Mutations in a minibinder designed against Lactococcus ribosomal protein L5

The target is ribosomal protein L5 from Lactococcus, or possibly one domain of it. The site combines an N-terminal loop rich in isoleucine, an adjoining helix, strands bearing valine and tyrosine side chains, and a glutamine-containing loop. The binder has 79 residues and meets this surface with its first helix, the following loop and its fourth helix.

Target sequence: MIKIPINATKLLGSKVTVDKTIEPVAPRAGVESGYTKYSATSPLQPQGFELRVPNGKGAKPTRRQEVVLTDVTVAYVRNRTPKGKYSQEYVVYAEALKLA

Starting binder sequence: SKEYARKVLLQLMEGFYDTGKEDKATFSKRFVNKMVRLMKSKSKKERERLTRELLDMVRKRYGDDVAKFLKMIIDNGPQ

The two are predicted to dock like this:
Amino acid sequence: MIKIPINATKLLGSKVTVDKTIEPVAPRAGVESGYTKYSATSPLQPQGFELRVPNGKGAKPTRRQEVVLTDVTVAYVRNRTPKGKYSQEYVVYAEALKLA
Amino acid sequence: SKEYARKVLLQLMEGFYDTGKEDKATFSKRFVNKMVRLMKSKSKKERERLTRELLDMVRKRYGDDVAKFLKMIIDNGPQ
């Protein structure tokens, strides 16, 4: 997976709100550490985006909580829709999440 | 839609780090003009050429990883 460093303020704007936790993803030994998927919004991405943060690398945001992200990257991913089809879009990774 | 995909890509490119010497507005105008031509082209050969040129432009300004990311969007995104 290619993760590309990106300026968070230029992509997202001055603040990021976590709208809800989607699901945790378990670690896969020898492949990757676990992470949690969140639904988030921001001034420059009002339509929303998926945020992924490694497990144990941030506070646990509550519903609709403002957060601060560190070391933001983007990646292109295939996501399975509720109808069983794949959507292909970018997701936002952060190495840590702090409550604002 | 094709306009949505263009908007998302331009937003991403606004945030990518680069070392380019060309004025960013001038680069973006060249990129958008070529992207619009690609979106309107019905020729398979022309679309392949325009895609290659777009990827080369991006690779020169942002590097190989960003160009590969763009290729994934072009190859796998909605039409």

All structures and changes in binding are computed, and none has been checked by experiment. Each trial mutates the baseline, the best design so far. Mutations always refer to the binder, and because they come in pairs, neither member can be credited alone.

Trial 1 combines Leu12Val and Ile73Leu. Binder Leu12, in helix 1, packs against target Val74 and Tyr90, while Ile73, in helix 4, rests on target Tyr76. The variant is predicted to be a worse binder than the baseline. Val12 touches target Leu11 and Tyr90 but loses Val74, and Leu73 adds target Glu89. The shorter valine may underfill this hydrophobic patch.

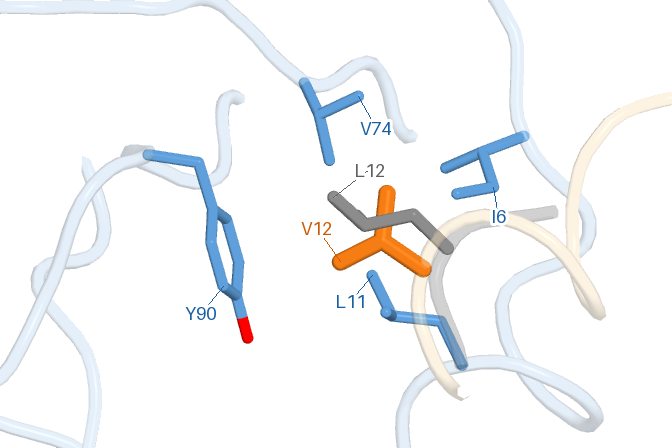
Leu12Val beside target Ile6, Leu11, Val74 and Tyr90, with the old side chain gray, the new one orange and target residues blue. Each close-up shows one of several predicted models, with close polar atoms joined by dashes; the text counts only contacts that most of the models share.

Trial 2 tests Val8Met and Gly15Ile, both in helix 1. Val8 lies against target Tyr90, and Gly15 forms a backbone hydrogen bond with target Asn7. The computed call is far worse. The binder docks differently, with Met8 grazing target Ile4 and Ile15 on target Tyr76. A bulky, branched residue plausibly cannot fit where the two backbones meet.

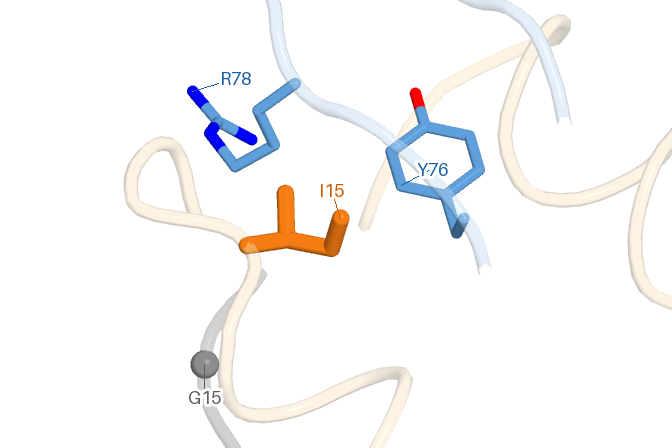
Gly15Ile with target Tyr76 and Arg78.

Trial 3 pairs two loop mutations, Tyr17Pro and Gly77Tyr. Tyr17 covers target Pro5, Ile6 and Asn7, whereas Gly77 only brushes target Tyr76 and Gln88. The pair is predicted to impair binding. Pro17 scarcely reaches target Pro5, and Tyr77 finds no stable partner. Adding proline and removing glycine both restrict the backbone, which may suit these loops poorly.

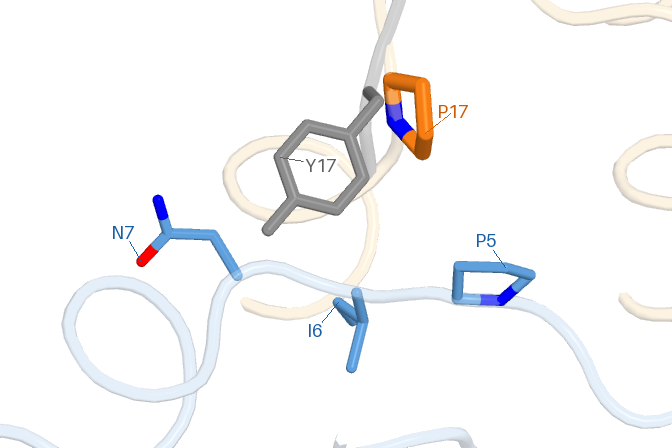
Tyr17Pro with target Pro5, Ile6 and Asn7.

Trial 4 makes Val66Ala and Lys68Ala in helix 4, where the original residues touch target Ile4 and Ile2, respectively. Modelled affinity turns out essentially unchanged. Neither alanine holds a contact, and the binder sits differently. These contacts may be dispensable, although the altered pose weakens that inference.

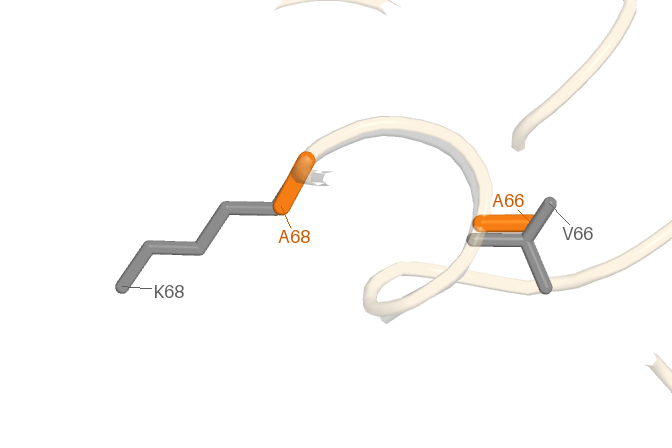
Lys68Ala and Val66Ala, with no target residue near enough to be drawn.

Trial 5 introduces Tyr17Ser and Phe69Met. Tyr17 lies along target residues 5 to 7, and Phe69, in helix 4, contacts target Ile4, Val74, Ala75 and Tyr76. The mutations sharply lower predicted affinity. In a changed pose, Ser17 has no lasting contact and Met69 retains only target Tyr76. A flexible methionine probably cannot replace the broad ring that bridges the target's loop and strand.

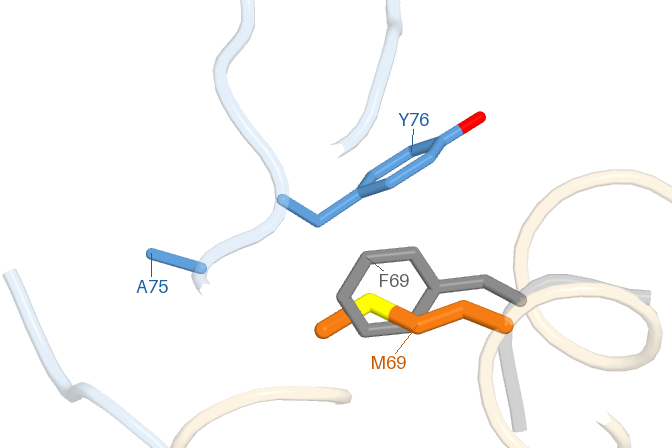
Phe69Met with target Ala75 and Tyr76.

Trial 6 combines Leu12Met, at the contact with target Val74 and Tyr90, and Gly77Asn, at the faint contact with target Tyr76 and Gln88. This form is predicted to perform better than the baseline. Met12 spans target Ile6 and Tyr90, and Asn77 hydrogen bonds to target Tyr76. Binder Tyr4 gains a hydrogen bond to target Gln47, while binder Gln11 trades target Gln45 for the Lys10 backbone. Methionine's reach and the added polar contacts may both help. This variant becomes the baseline.

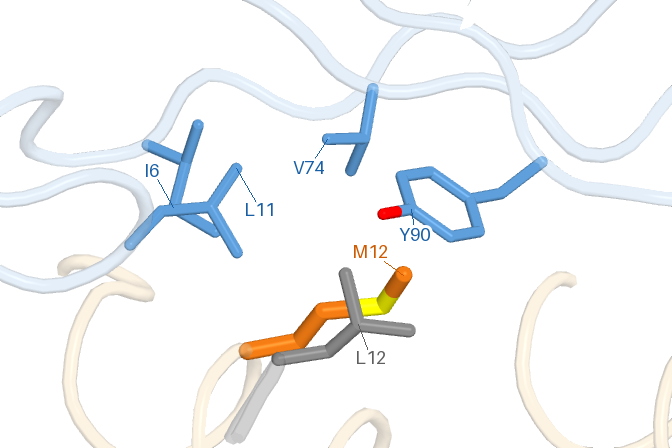
Leu12Met with target Ile6, Leu11, Val74 and Tyr90.

Trial 7 tests Asp65Phe and Phe69Met in helix 4. Asp65 touches target Ile2, and Phe69 bridges target Ile4 and residues 74 to 76. The variant is expected to be a far worse binder. No reliable pose emerges, so new contacts cannot be assigned. Together with trial 5, this suggests that the ring at position 69 matters.

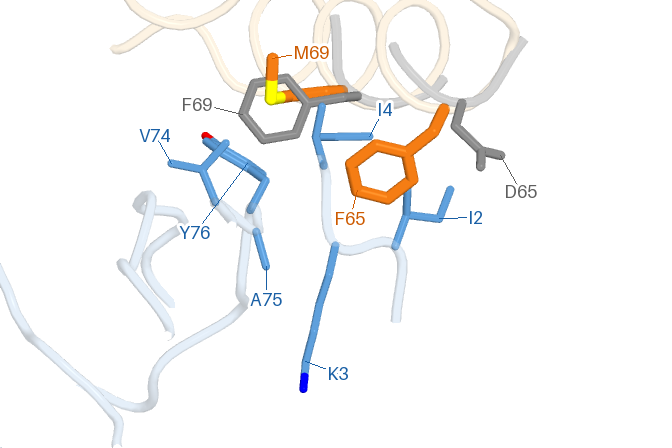
Phe69Met and Asp65Phe with target Ile2, Ile4, Val74 and Tyr76.

Trial 8 makes Gln11Thr and Phe16Gln. Gln11, in helix 1, bonds to the target Lys10 backbone and touches Leu11, while the loop residue Phe16 sits against target Ile4, Ile6 and Val74. The predicted call is worse. The binder shifts, placing Thr11 against target Ile2 and Ile4, with a hydrogen bond to the Ile2 backbone. Gln16 merely skims target Tyr76 and Arg78. A polar amide is probably ill suited to the aliphatic cluster that phenylalanine covers.

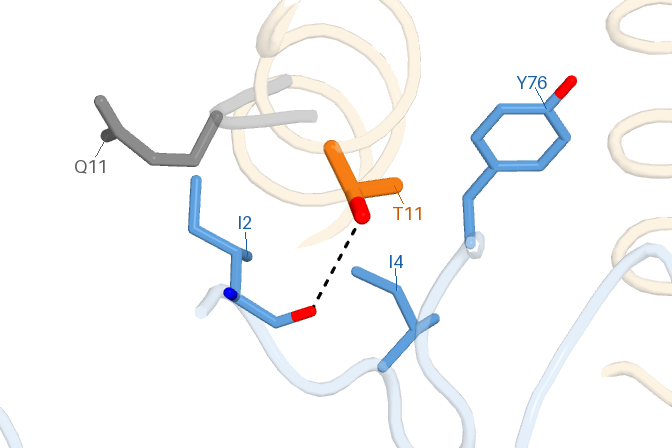
Gln11Thr with target Ile2, Ile4 and Tyr76.

Trial 9 pairs Glu14Gln with Phe16Met. Glu14, in helix 1, makes marginal contact with target Lys10, and Phe16 covers target Ile4, Ile6 and Val74. The pair greatly impairs modelled binding. Gln14 remains marginal, and Met16 keeps both isoleucines but loses Val74. Hydrophobicity alone may be insufficient at position 16, and neutralizing Glu14 could remove an attraction to the target's lysine.

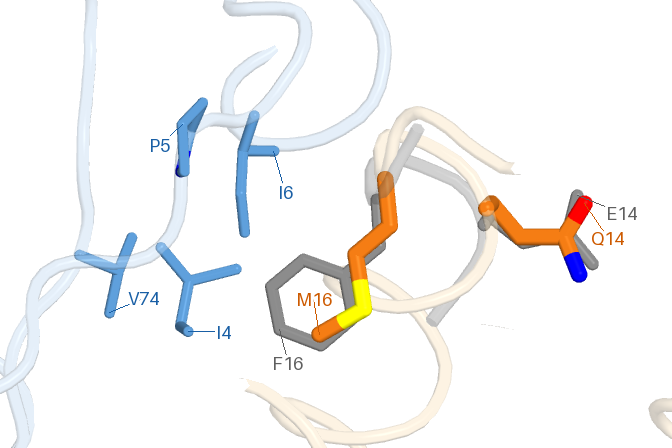
Phe16Met and Glu14Gln with target Ile4, Pro5, Ile6 and Val74.

Trial 10 introduces Tyr4Phe and Val66Asp. Tyr4, in helix 1, both packs against and hydrogen bonds to target Gln47, while Val66 touches target Ile4. Computed affinity turns out much lower. The complex has no dependable pose. Phenylalanine lacks the hydrogen-bonding hydroxyl, and aspartate brings a charge to a greasy contact, so either could be responsible.

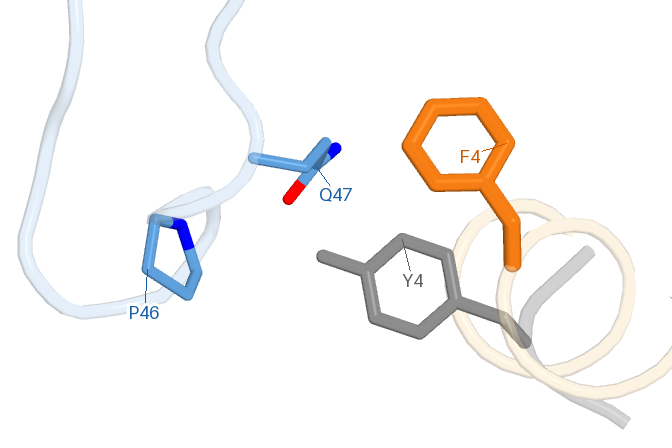
Tyr4Phe with target Pro46 and Gln47.

Trial 11 combines Val8Ala and Glu14Leu. Val8 rests on target Tyr90, and Glu14 lies at the edge of target Lys10. Introducing them strongly lowers predicted affinity. The binder cannot be placed with confidence. Alanine may be too small to reach the tyrosine, and the charge near the lysine is again lost.

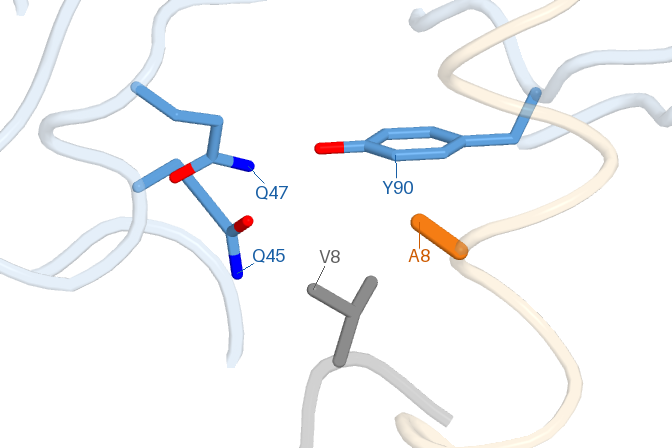
Val8Ala with target Gln45, Gln47 and Tyr90.

Trial 12 tests Phe16Trp, at the cluster of target Ile4, Ile6 and Val74, with Lys68Glu, beside target Ile2. This form is predicted to perform on a par with the baseline. Trp16 keeps all three partners, and Glu68 still touches Ile2. The cluster apparently accepts a larger, mostly nonpolar ring, and charge at position 68 seems unimportant. The baseline is retained.

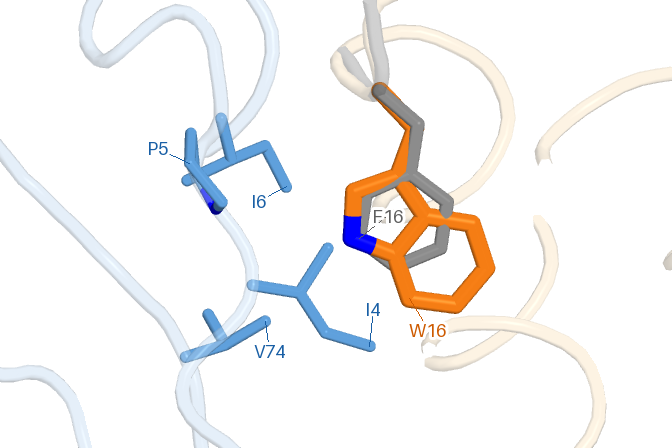
Phe16Trp with target Ile4, Pro5, Ile6 and Val74.

Trial 13 makes Tyr17Thr and Met72Val. Tyr17 packs along target Pro5, Ile6 and Asn7, and Met72, in helix 4, touches target Tyr76. The variant is predicted to be about as good a binder as the baseline, which stays in place. Thr17 has no persistent contact, Val72 keeps target Tyr76, and binder Met12 adds target Leu11. The tyrosine at 17 thus seems dispensable, so trials 3 and 5 may reflect the particular replacements or their companion mutations.

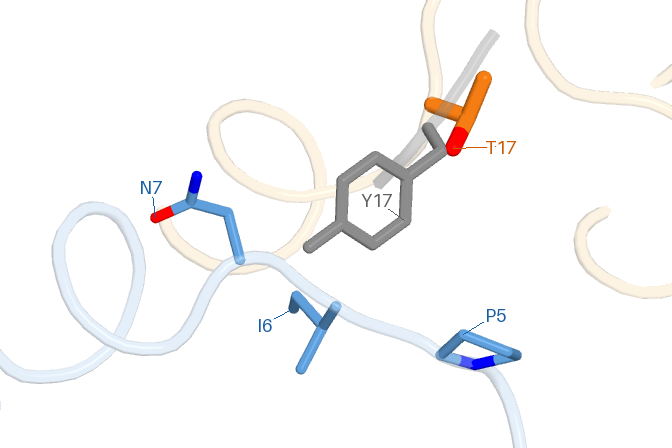
Tyr17Thr with target Pro5, Ile6 and Asn7.

Trial 14 pairs Val8Ile, at the contact with target Tyr90, and Phe16Tyr, at target Ile4, Ile6 and Val74. The modelled call is far worse. The binder relocates, with Ile8 on target Ile4 and Tyr16 packing against target Tyr76 and bonding to its backbone. The added hydroxyl may be hard to bury in the original cluster, or isoleucine may crowd position 8.

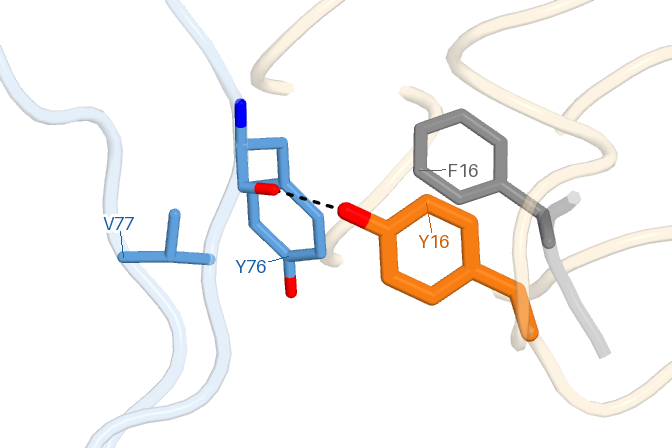
Phe16Tyr with target Tyr76 and Val77.

Trial 15 combines Glu14Tyr and Asn76Tyr. Glu14 grazes target Lys10, and Asn76, in helix 4, packs against target Tyr76 and Gln88. The pair is predicted to impair binding severely. In a different pose, Tyr14 has no steady partner, and the binder's new Tyr76 meets target Lys10 and Leu11 and forms a backbone hydrogen bond with Asn7. The ring may be too large for the asparagine's original place.

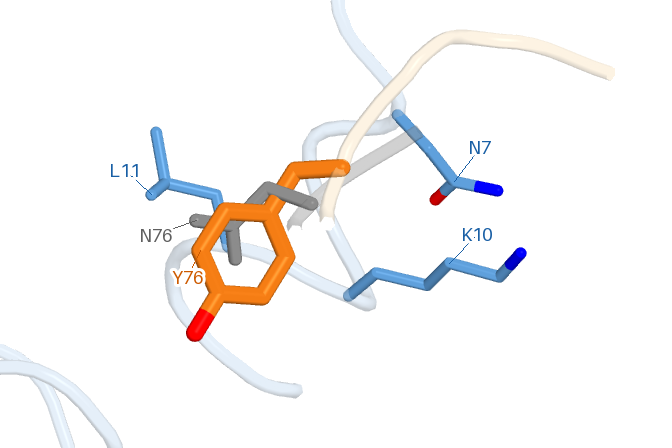
Asn76Tyr with target Asn7, Lys10 and Leu11.

Trial 16 introduces Gly15Ala and Ile73Val. Gly15 makes the backbone hydrogen bond to target Asn7, and Ile73 lies on target Tyr76. Predicted affinity turns out higher. Ala15 preserves that bond and adds packing against target Ile6, Lys10 and Leu11, while Val73 keeps Tyr76. Binder Met12 gains target Val74, and Gln11 returns to target Gln45. A methyl group probably fills a space too tight for isoleucine, and alanine also favors a helix. This variant becomes the baseline.

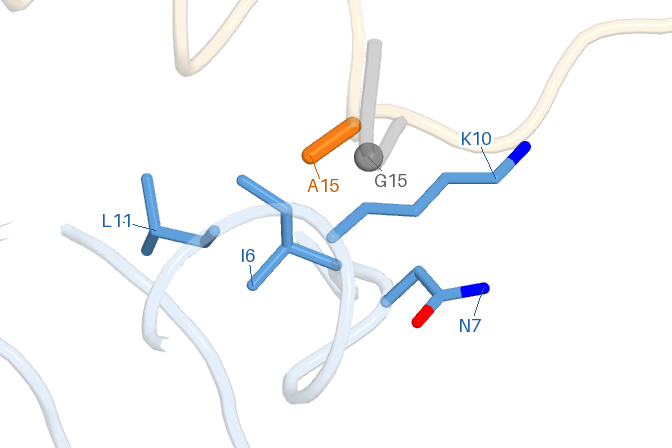
Gly15Ala with target Ile6, Asn7, Lys10 and Leu11.

Trial 17 tests Phe16Tyr, at target Ile4, Ile6 and Val74, with Val66Leu, at target Ile4. The mutations greatly lower expected affinity. No trustworthy pose is obtained. As in trial 14, the hydroxyl is a plausible cause, although the larger leucine may contribute.

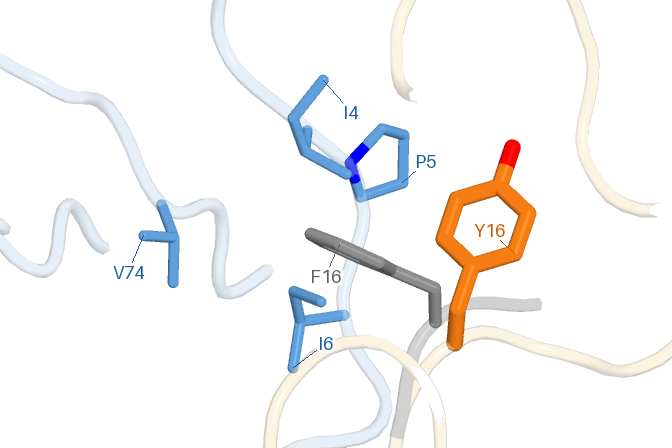
Phe16Tyr with target Ile4, Pro5, Ile6 and Val74.

The best design is that of trial 16, carrying Leu12Met, Gly15Ala, Ile73Val and Gly77Asn. It is predicted to bind better than the starting design, with a confidently modelled interface.

Final binder sequence: SKEYARKVLLQMMEAFYDTGKEDKATFSKRFVNKMVRLMKSKSKKERERLTRELLDMVRKRYGDDVAKFLKMVIDNNPQ

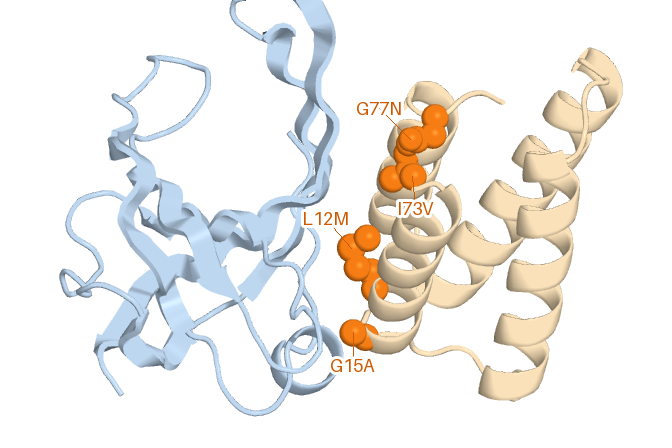
The final complex, with the target pale blue, the binder pale orange and side chains that differ from the start as orange spheres.

The predictions favor a hydrophobic center over target Ile4, Ile6, Val74 and Tyr90. On the binder, this means phenylalanine at 69, phenylalanine or tryptophan at 16, a long flexible side chain at 12 and valine at 8. Position 15 suits alanine, which adds packing while preserving the backbone bond to target Asn7. Binder Met72 and Val73 cover target Tyr76. Around this center, the favored design makes hydrogen bonds from binder Tyr4 to target Gln47, Gln11 to target Gln45 and the Leu44 backbone, Asn76 to target Arg78 and Gln88, and Asn77 to target Tyr76. Binder positions 17, 68 and 72 tolerate some substitution.

With the caveat that every mutation has a companion, the predictions disfavor glutamine, methionine or tyrosine at binder position 16, methionine at 69, bulk at 15 or 76, aspartate or leucine at 66, and resizing Val8. Binder Glu14 also appears worth keeping, since every variant replacing it fares far worse, although its slight contact does not explain why.